# Editing an antibody against a Por secretion system protein

Our target is a Por secretion system C-terminal sorting domain-containing protein from Chitinophagaceae.

Target sequence: MYIQSLQPNLVDTSSYLTVQADRTGRLILKVLDVEGRMAKTVVTNISEGVQQLVVNMSDLVSGRYIMNAFSGDVFIKSIKFEKQ

Starting antibody Fv, numbered sequentially along each chain: VH: EVQLVESGGGLVQPGGSLRLSCAASGFTFSDFSMNWVRQAPGKGLEWVGEIKQHKDSTTTHYAESVKGRFTISRDDSKNSLYLQMNSLKTEDTAVYYCAREGSDYYDPDDDDLNLEPWGQGTTVTVSS VL: DIVMTQTPLSLSVTPGQPASISCKSSQSLSNNFFSMFINWVLQKPGQSPQRLIYELENRDSGVPDRFSGSGSGTDFTLKISRVEAEDVGVYYCMQDLFGTTFGQGTKLEIK

Predicted starting complex, target first:
Amino acid sequence: MYIQSLQPNLVDTSSYLTVQADRTGRLILKVLDVEGRMAKTVVTNISEGVQQLVVNMSDLVSGRYIMNAFSGDVFIKSIKFEKQ
Amino acid sequence: EVQLVESGGGLVQPGGSLRLSCAASGFTFSDFSMNWVRQAPGKGLEWVGEIKQHKDSTTTHYAESVKGRFTISRDDSKNSLYLQMNSLKTEDTAVYYCAREGSDYYDPDDDDLNLEPWGQGTTVTVSS
Amino acid sequence: DIVMTQTPLSLSVTPGQPASISCKSSQSLSNNFFSMFINWVLQKPGQSPQRLIYELENRDSGVPDRFSGSGSGTDFTLKISRVEAEDVGVYYCMQDLFGTTFGQGTKLEIK
């Protein structure tokens, strides 16, 4: 499972995560704030192929964040973004 | 060849102002975020701040020691990064470097260009 | 801010001997994956800083394989398996997760 992009990375309400998977699997997104506190968790199933997910960020206060993406228990990538 | 060249350093009295420039070449400047880092004489490296490049806008972040006094800006049409320094203090005396920030959001394969390359630096002396 | 603390601050090494530099972060941001934001920078005498190691353990182009980075949690280490004369300079650990924070630097000298 491979993360192609998160756009926009300056987020008003939502952003679009583009994911490519070679088979059906579980995607876990853990969003941490600058103090390392868990701000949000998203769990969803991903089908084979390229997909674009809407990630709702409207519940986040303005600030800087890191999104840690997992395929099941396996770490994929950390993605920085800002909420405005 | 990727190059960063700082300029605009000099001698300034406390309370004065100075504007530093960083000229970039050898890469698509508008695609990258940029940093300022300084080094006081005989001391270690200190991050000053960053200007993050987003699709349609920029955001800036500053070290607490310079917040409210320093302003980072850029002009993508001139491939240039700027540091406006106001209300200068003797503790701002340093060599100032610009450094490119990689985009870990944009290229997941191996595009780790954080703080690479660095410029040669420009010297700012704040002394009465 | 995340504070990065290096030990030792100065190191005098006989050529051909190993060297080890420790770096500790003030926060446990790495209880997940903070280690991917740990880098090492070398400033040789009279030169601008240059990156040596990125993403914990990856050597930049042209960096000899006698340099290695490792660590987890809050504890990170740069090792030089055999110190050579050209390795003289000041070594900094840094984090680039949220802004950038440098350690105090470790000056490496030849004995």

Every structure and binding outcome here is computed rather than measured.

## The CDR3 loops

We begin with three edits at once: heavy-chain Y105N and P108W, and light-chain F98V. Heavy-chain Tyr105 rests on target Gln7, while heavy-chain Pro108 grazes target Gln4 and Lys77. Light-chain Phe98 nestles among target Asp33, Val34, Arg64, Tyr65 and Ile66.

Predicted binding is far weaker, and the variant cannot be placed reliably on the target. Losing two aromatic rings could cost packing, and replacing a proline could reshape the loop, but we cannot separate these effects. The starting design remains the template, the running best on which each round builds.

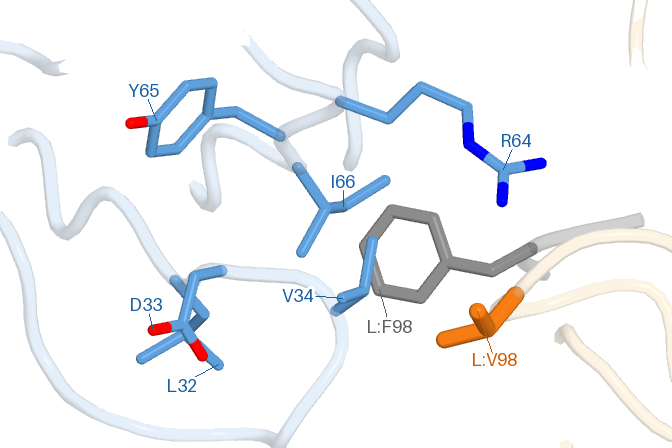
Light-chain F98V is laid onto the earlier pose, with the old side chain gray, the new one orange, and target residues including Val34, Arg64 and Ile66 blue. Here and below, any dashes link polar atoms that lie close in one sampled model; the text goes by what most predictions agree on, which may be fewer bonds.

Round two is light-chain G99D, in CDR-L3, where the glycine only brushes target Arg64. This edit is predicted to strengthen binding. The aspartate forms a salt bridge with that arginine, and the gain probably comes from giving a positive charge a partner where glycine has no side chain to offer. G99D joins the template.

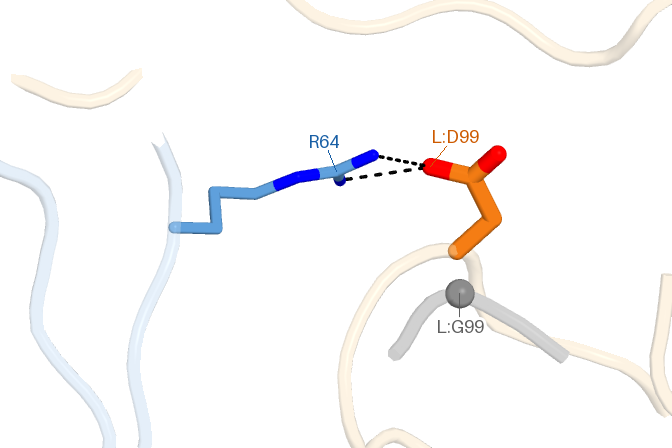
Light-chain G99D is shown with target Arg64.

Now take heavy-chain D104W, in CDR-H3. The aspartate makes glancing contact with target Gln4, Leu6, Asn9, Ile79 and Lys80. Predicted binding is about the same, so the template stands. The tryptophan lies against target Gln7 and heavy-chain His54 picks up target Asn9, but heavy-chain Tyr105 loses its own contact with Gln7. We may simply be trading one contact for another.

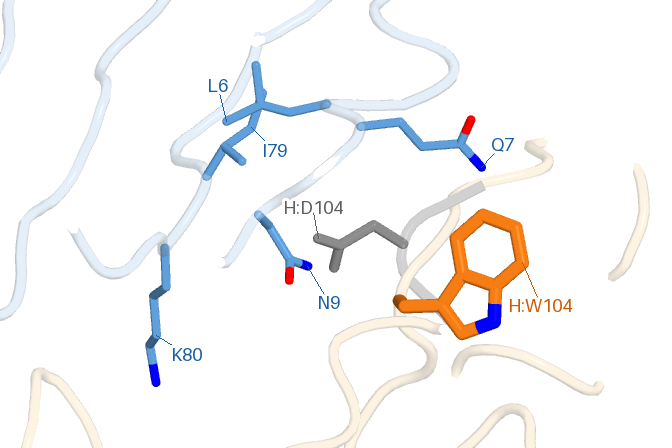
Heavy-chain D104W appears with target Leu6, Gln7, Asn9, Ile79 and Lys80.

What about heavy-chain Y105N alone? In this template, the tyrosine lies across target Ser5 and Gln7. The variant is inferior by the score, and we keep the tyrosine. Asparagine holds on to Ser5 only, which suggests that in this setting the small amide covers the surface less well than the broad ring.

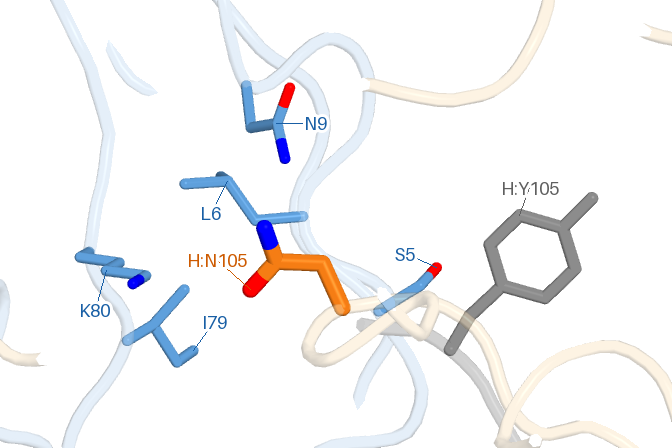
Heavy-chain Y105N is shown near target Ser5, Leu6 and Asn9, with the old binder laid onto the new pose.

## CDR-H2 and the surrounding loops

Round five takes us to CDR-H2 with heavy-chain S57R, replacing a serine that hydrogen-bonds to target Gln84. Predicted binding is stronger, and the edit enters the template.

Arginine retains that bond, reaches along target Leu10 and Asp12, and hydrogen-bonds to the Leu10 backbone. The backbone of heavy-chain Thr58 also bonds to target Gln84, although heavy-chain Tyr105 slips off target Gln7. A long, positively charged side chain plausibly suits this target loop because of its acidic Asp12.

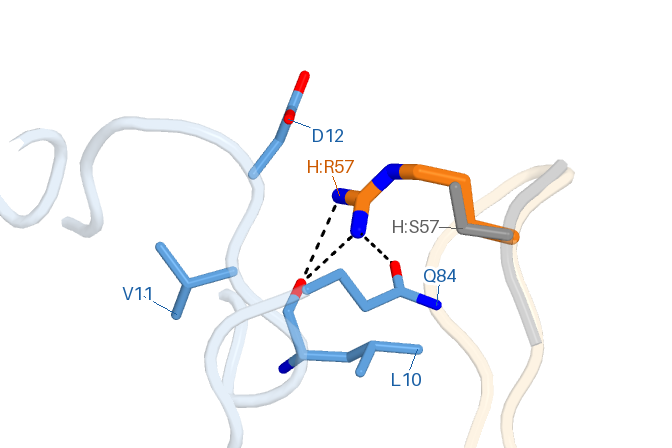
Heavy-chain S57R is drawn beside target Leu10, Val11, Asp12 and Gln84.

The next round combines heavy-chain D104Y and L113D with light-chain N32P. The aspartate skims target Gln4, Leu6 and Asn9, while the CDR-H3 leucine and CDR-L1 asparagine have no lasting target contact. By the score it is roughly a tie, and none of the three is kept.

The new tyrosine just reaches target Lys77, and the other two positions remain unengaged. Heavy-chain Arg57 swaps its bond to the target Leu10 backbone for a salt bridge with Asp12, and light-chain Asn31 meets target Ile66. Small gains and losses could be cancelling.

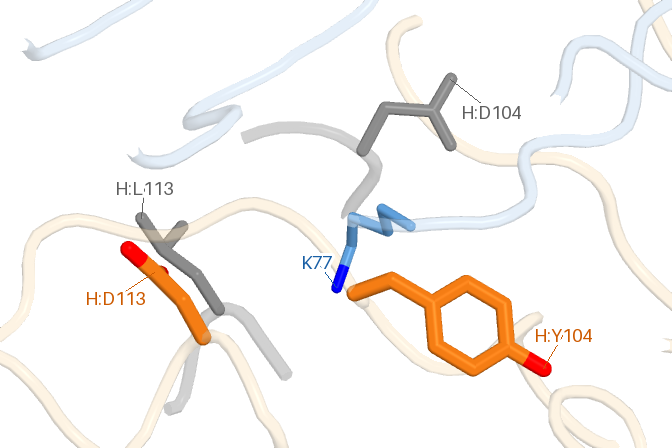
Heavy-chain D104Y and L113D are shown with target Lys77, the old binder laid onto the new pose.

Light-chain N31G removes a CDR-L1 side chain that has no consistent target partner in the template. Predicted binding hardly moves, and the template stays. Glycine makes no steady contact either, so there seems to be little at stake directly.

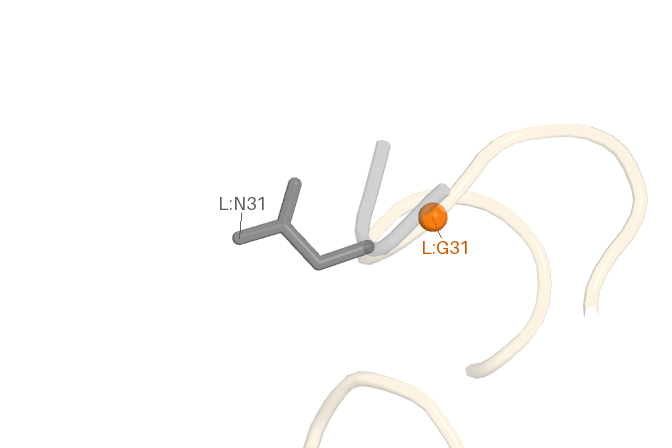
Light-chain N31G is shown, with no target residue close enough to draw.

Round eight brings together heavy-chain H54W and light-chain E55Y and F98W. The CDR-H2 histidine sits against target Pro8, and the CDR-L2 glutamate forms a salt bridge with target Lys77. The CDR-L3 phenylalanine contacts target Val34, Arg64, Tyr65 and Ile66. Together, these edits are predicted to weaken binding greatly, and we drop them.

Both tryptophans keep their predecessors' partners, but the tyrosine merely leans on target Lys77, with no charge to pair. Target Glu82 also loses its salt bridge with heavy-chain Lys52 and its packing against heavy-chain His61. Lost charge pairs and added bulk are plausible causes, though no single edit can take the blame.

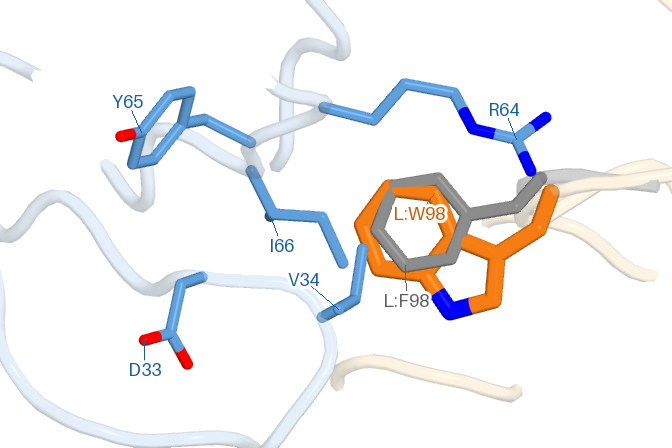
Light-chain F98W is seen among target Asp33, Val34, Arg64, Tyr65 and Ile66.

Next comes light-chain L29W, at a CDR-L1 leucine with no stable hold on the target. Predicted binding is essentially unchanged, so the template keeps leucine. For all its size, the tryptophan only grazes target Val34 and Gly36, probably burying too little surface to matter here.

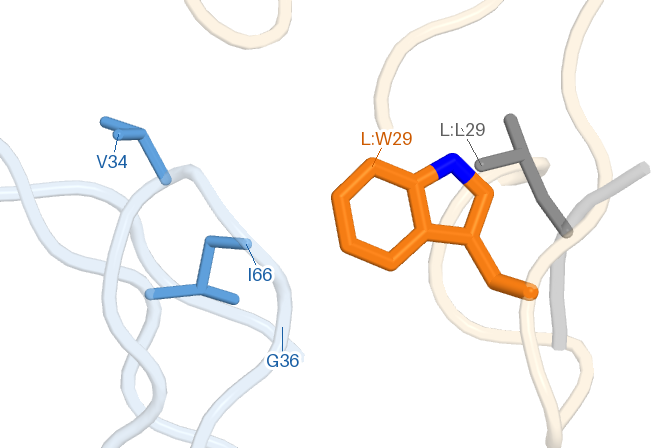
Light-chain L29W is shown with target Val34, Gly36 and Ile66.

Light-chain E57S, in CDR-L2, replaces a glutamate that makes no persistent target contact. The score puts this variant about level with the template, which we retain. Serine finds no partner either, and the lost negative charge apparently matters little by itself.

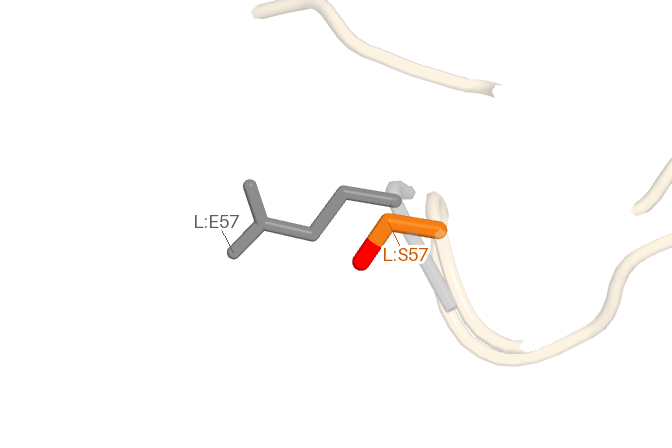
Light-chain E57S appears without target residues, as none is near enough to draw.

## The heavy-chain loops and the light-chain rim

Round eleven returns to heavy-chain Y105N, now in a template where the tyrosine rests only on target Ser5. This time predicted binding is about the same, and the template is unchanged. The asparagine settles against target Gln7 instead. Compare round four, where the ring has two partners to lose: the cost of an edit seems to depend on how much the old residue is doing in that particular design. A new contact between light-chain Leu29 and target Ile66 may also compensate.

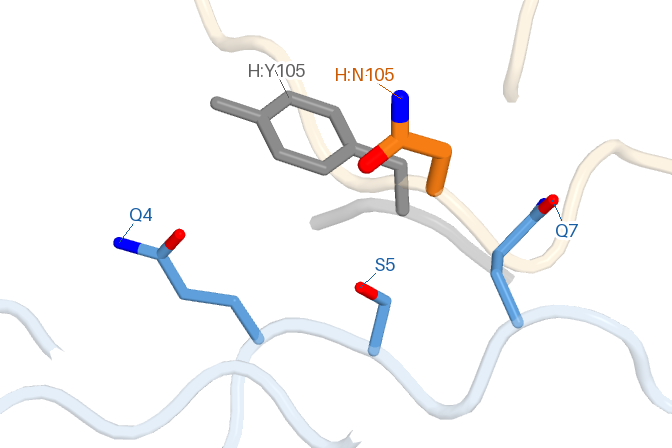
Heavy-chain Y105N is drawn with target Gln4, Ser5 and Gln7.

Now consider heavy-chain R57K. The arginine lies along target Leu10 and Asp12, with hydrogen bonds to the Leu10 backbone and to Gln84. Lysine is comparable by the score, and arginine stays in the template.

Yet lysine touches those three residues only lightly, and heavy-chain Thr58 loses its backbone bond to target Gln84. Perhaps the positive charge matters more than the exact hydrogen bonds. A salt bridge gained between heavy-chain Glu50 and target Arg64 could also offset the losses.

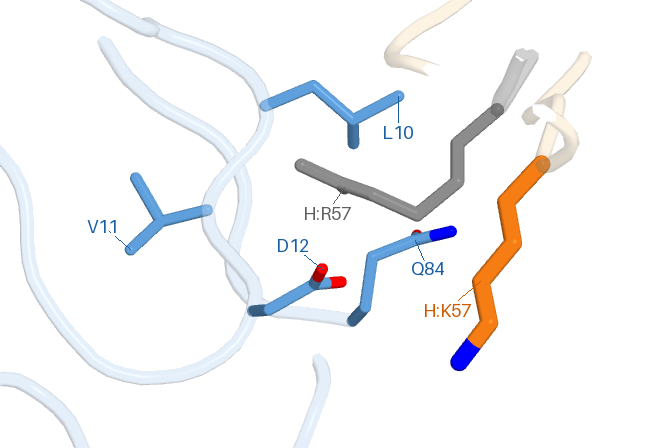
Heavy-chain R57K is shown beside target Leu10, Val11, Asp12 and Gln84.

Heavy-chain D104L puts a hydrophobic side chain in place of the aspartate that brushes target Gln4, Leu6 and Asn9. Predicted binding holds steady, and the edit is not kept. Leucine makes only marginal contact with target Gln4, Ser5 and Leu6. Heavy-chain Glu50 and Glu101 gain salt bridges with target Arg64 and Lys80, respectively, so the contacts do not readily explain the flat result.

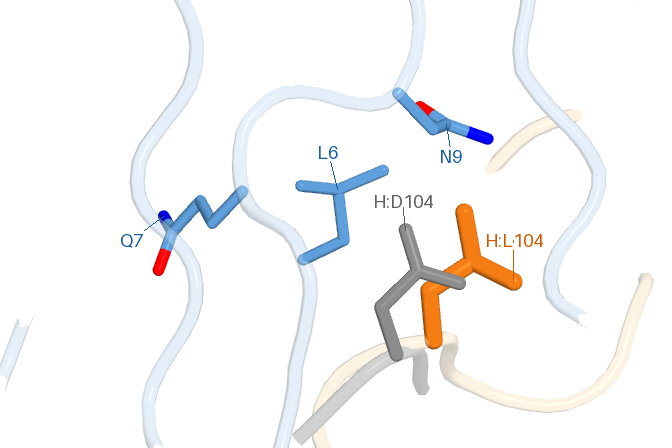
Heavy-chain D104L appears with target Leu6, Gln7 and Asn9.

Round fourteen combines light-chain L29W, N31G and E57S, which we have met separately. None of the three original residues engages the target steadily. The combination is superior by the score, and all three edits enter the template.

The tryptophan just brushes target Val34, the glycine and serine still lack steady partners, and heavy-chain Tyr105 regains target Gln7. These modest changes leave the gain largely unexplained. Since each edit is neutral alone, small effects may be adding up, or the loops may settle differently when all three are present.

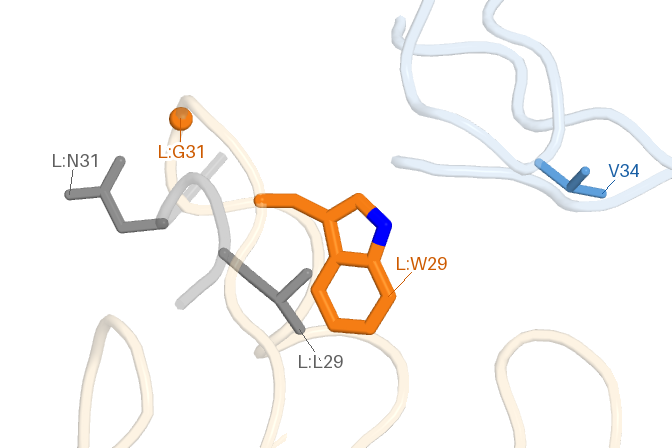
Light-chain L29W and N31G are shown with target Val34.

Back in CDR-H3, heavy-chain Y106F removes the hydroxyl from a tyrosine that rests on target Tyr2 and shares a backbone-to-backbone hydrogen bond with target Gln4. There is no clear change in predicted binding, so the tyrosine stays. Phenylalanine retains only a light touch on Gln4, while heavy-chain Asp104 gains a hydrogen bond to target Gln7. The loop may have several similarly good ways to lie here.

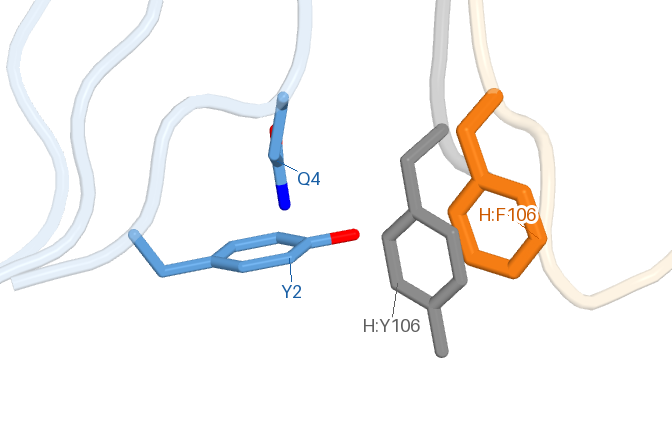
Heavy-chain Y106F is drawn beside target Tyr2 and Gln4.

With heavy-chain R57Y, an aromatic ring replaces the arginine that contacts target Leu10, Asp12 and Gln84 and hydrogen-bonds to Gln84 and the Leu10 backbone. The edit is predicted to weaken binding, and we keep arginine.

Tyrosine contacts the same three residues, but its hydrogen bond goes to Asp12. Heavy-chain Thr58 loses its bond to target Gln84, and heavy-chain Lys52 comes close to the like charge of target Lys80. Recall that the lysine variant loses the Thr58 bond too, at no evident cost. The likelier explanation is therefore the missing positive charge near target Asp12, perhaps compounded by the new repulsion.

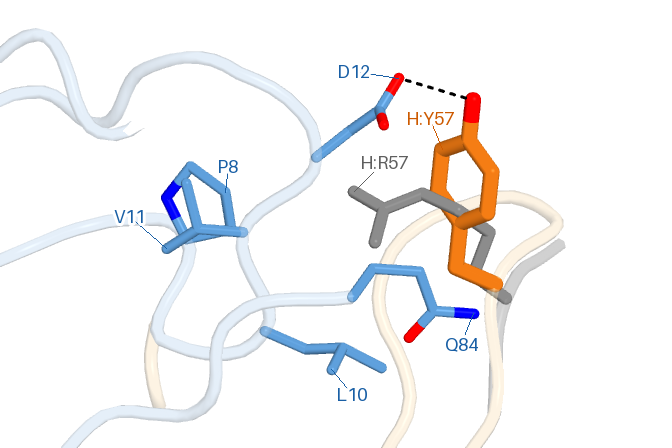
Heavy-chain R57Y is seen with target Pro8, Leu10, Val11, Asp12 and Gln84.

## The patch around target Ile66 and Phe75

Light-chain L97M changes a CDR-L3 leucine that presses against target Ile66. The score rates the two about equally, and the template stands. Methionine covers the same isoleucine, suggesting that either hydrophobic side chain will serve. Elsewhere, light-chain Phe37 gains contact with target Ile66 and heavy-chain Tyr105 loses target Gln7, so the latter contact does not appear decisive by itself.

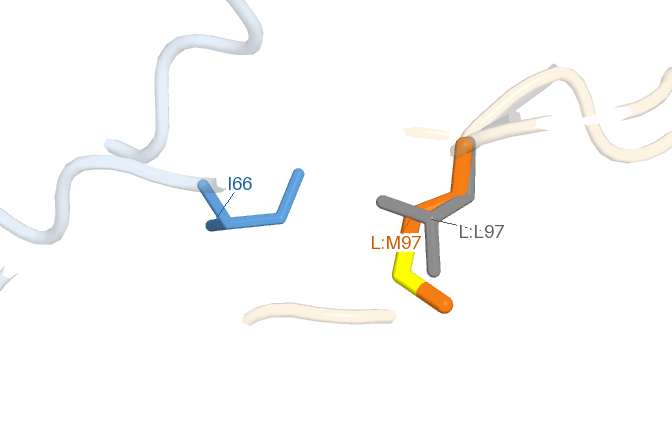
Light-chain L97M is shown against target Ile66.

Light-chain M36T shortens a CDR-L1 side chain that spans target Phe75 and Ser78. Predicted binding remains much the same, and the edit is not carried forward. Threonine reaches only Ser78, while heavy-chain Asp104 gains a backbone hydrogen bond to target Gln7 and heavy-chain Tyr106 leaves target Tyr2. The methionine's contact with Phe75 appears dispensable.

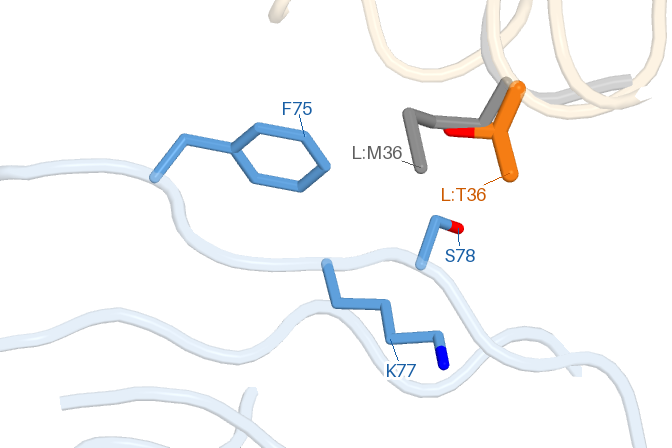
Light-chain M36T is drawn with target Phe75, Lys77 and Ser78.

## The whole interface

The best design overall is the template from round fourteen, carrying heavy-chain S57R and light-chain L29W, N31G, E57S and G99D. Its predicted binding is far stronger than that of the starting design, and its interface is modelled with confidence.

Final design: VH: EVQLVESGGGLVQPGGSLRLSCAASGFTFSDFSMNWVRQAPGKGLEWVGEIKQHKDRTTTHYAESVKGRFTISRDDSKNSLYLQMNSLKTEDTAVYYCAREGSDYYDPDDDDLNLEPWGQGTTVTVSS VL: DIVMTQTPLSLSVTPGQPASISCKSSQSWSGNFFSMFINWVLQKPGQSPQRLIYELSNRDSGVPDRFSGSGSGTDFTLKISRVEAEDVGVYYCMQDLFDTTFGQGTKLEIK

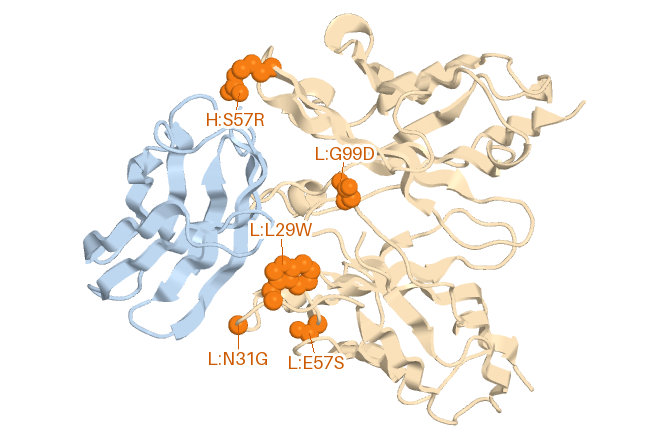
The whole final complex shows the target in pale blue, the binder in pale orange, and side chains that differ from the start as orange spheres.

So what does this target want? The predictions favor complementary charges: an acidic side chain at light-chain 99 facing target Arg64, and a long basic one, arginine or lysine, at heavy-chain 57 near target Asp12. Heavy-chain Lys52, Thr59 and framework His61 add a salt bridge and hydrogen bonds around target Glu82.

The favored design also covers target Ile66 and its neighbors with light-chain Phe33, Leu97 and Phe98, while light-chain Phe37 and a backbone hydrogen bond from Asp96 engage target Lys80. Methionine serves about as well at light-chain 97, and the edits at light-chain 29, 31 and 57 help as a set, though not singly. Heavy-chain 104 tolerates varied side chains, and tyrosine is the safer choice at heavy-chain 105.

The predictions argue against trading the charge at heavy-chain 57 for tyrosine. They also suggest caution about resizing light-chain Phe98 or breaking the salt bridges to target Lys77 and Glu82, although that evidence comes only from combined edits.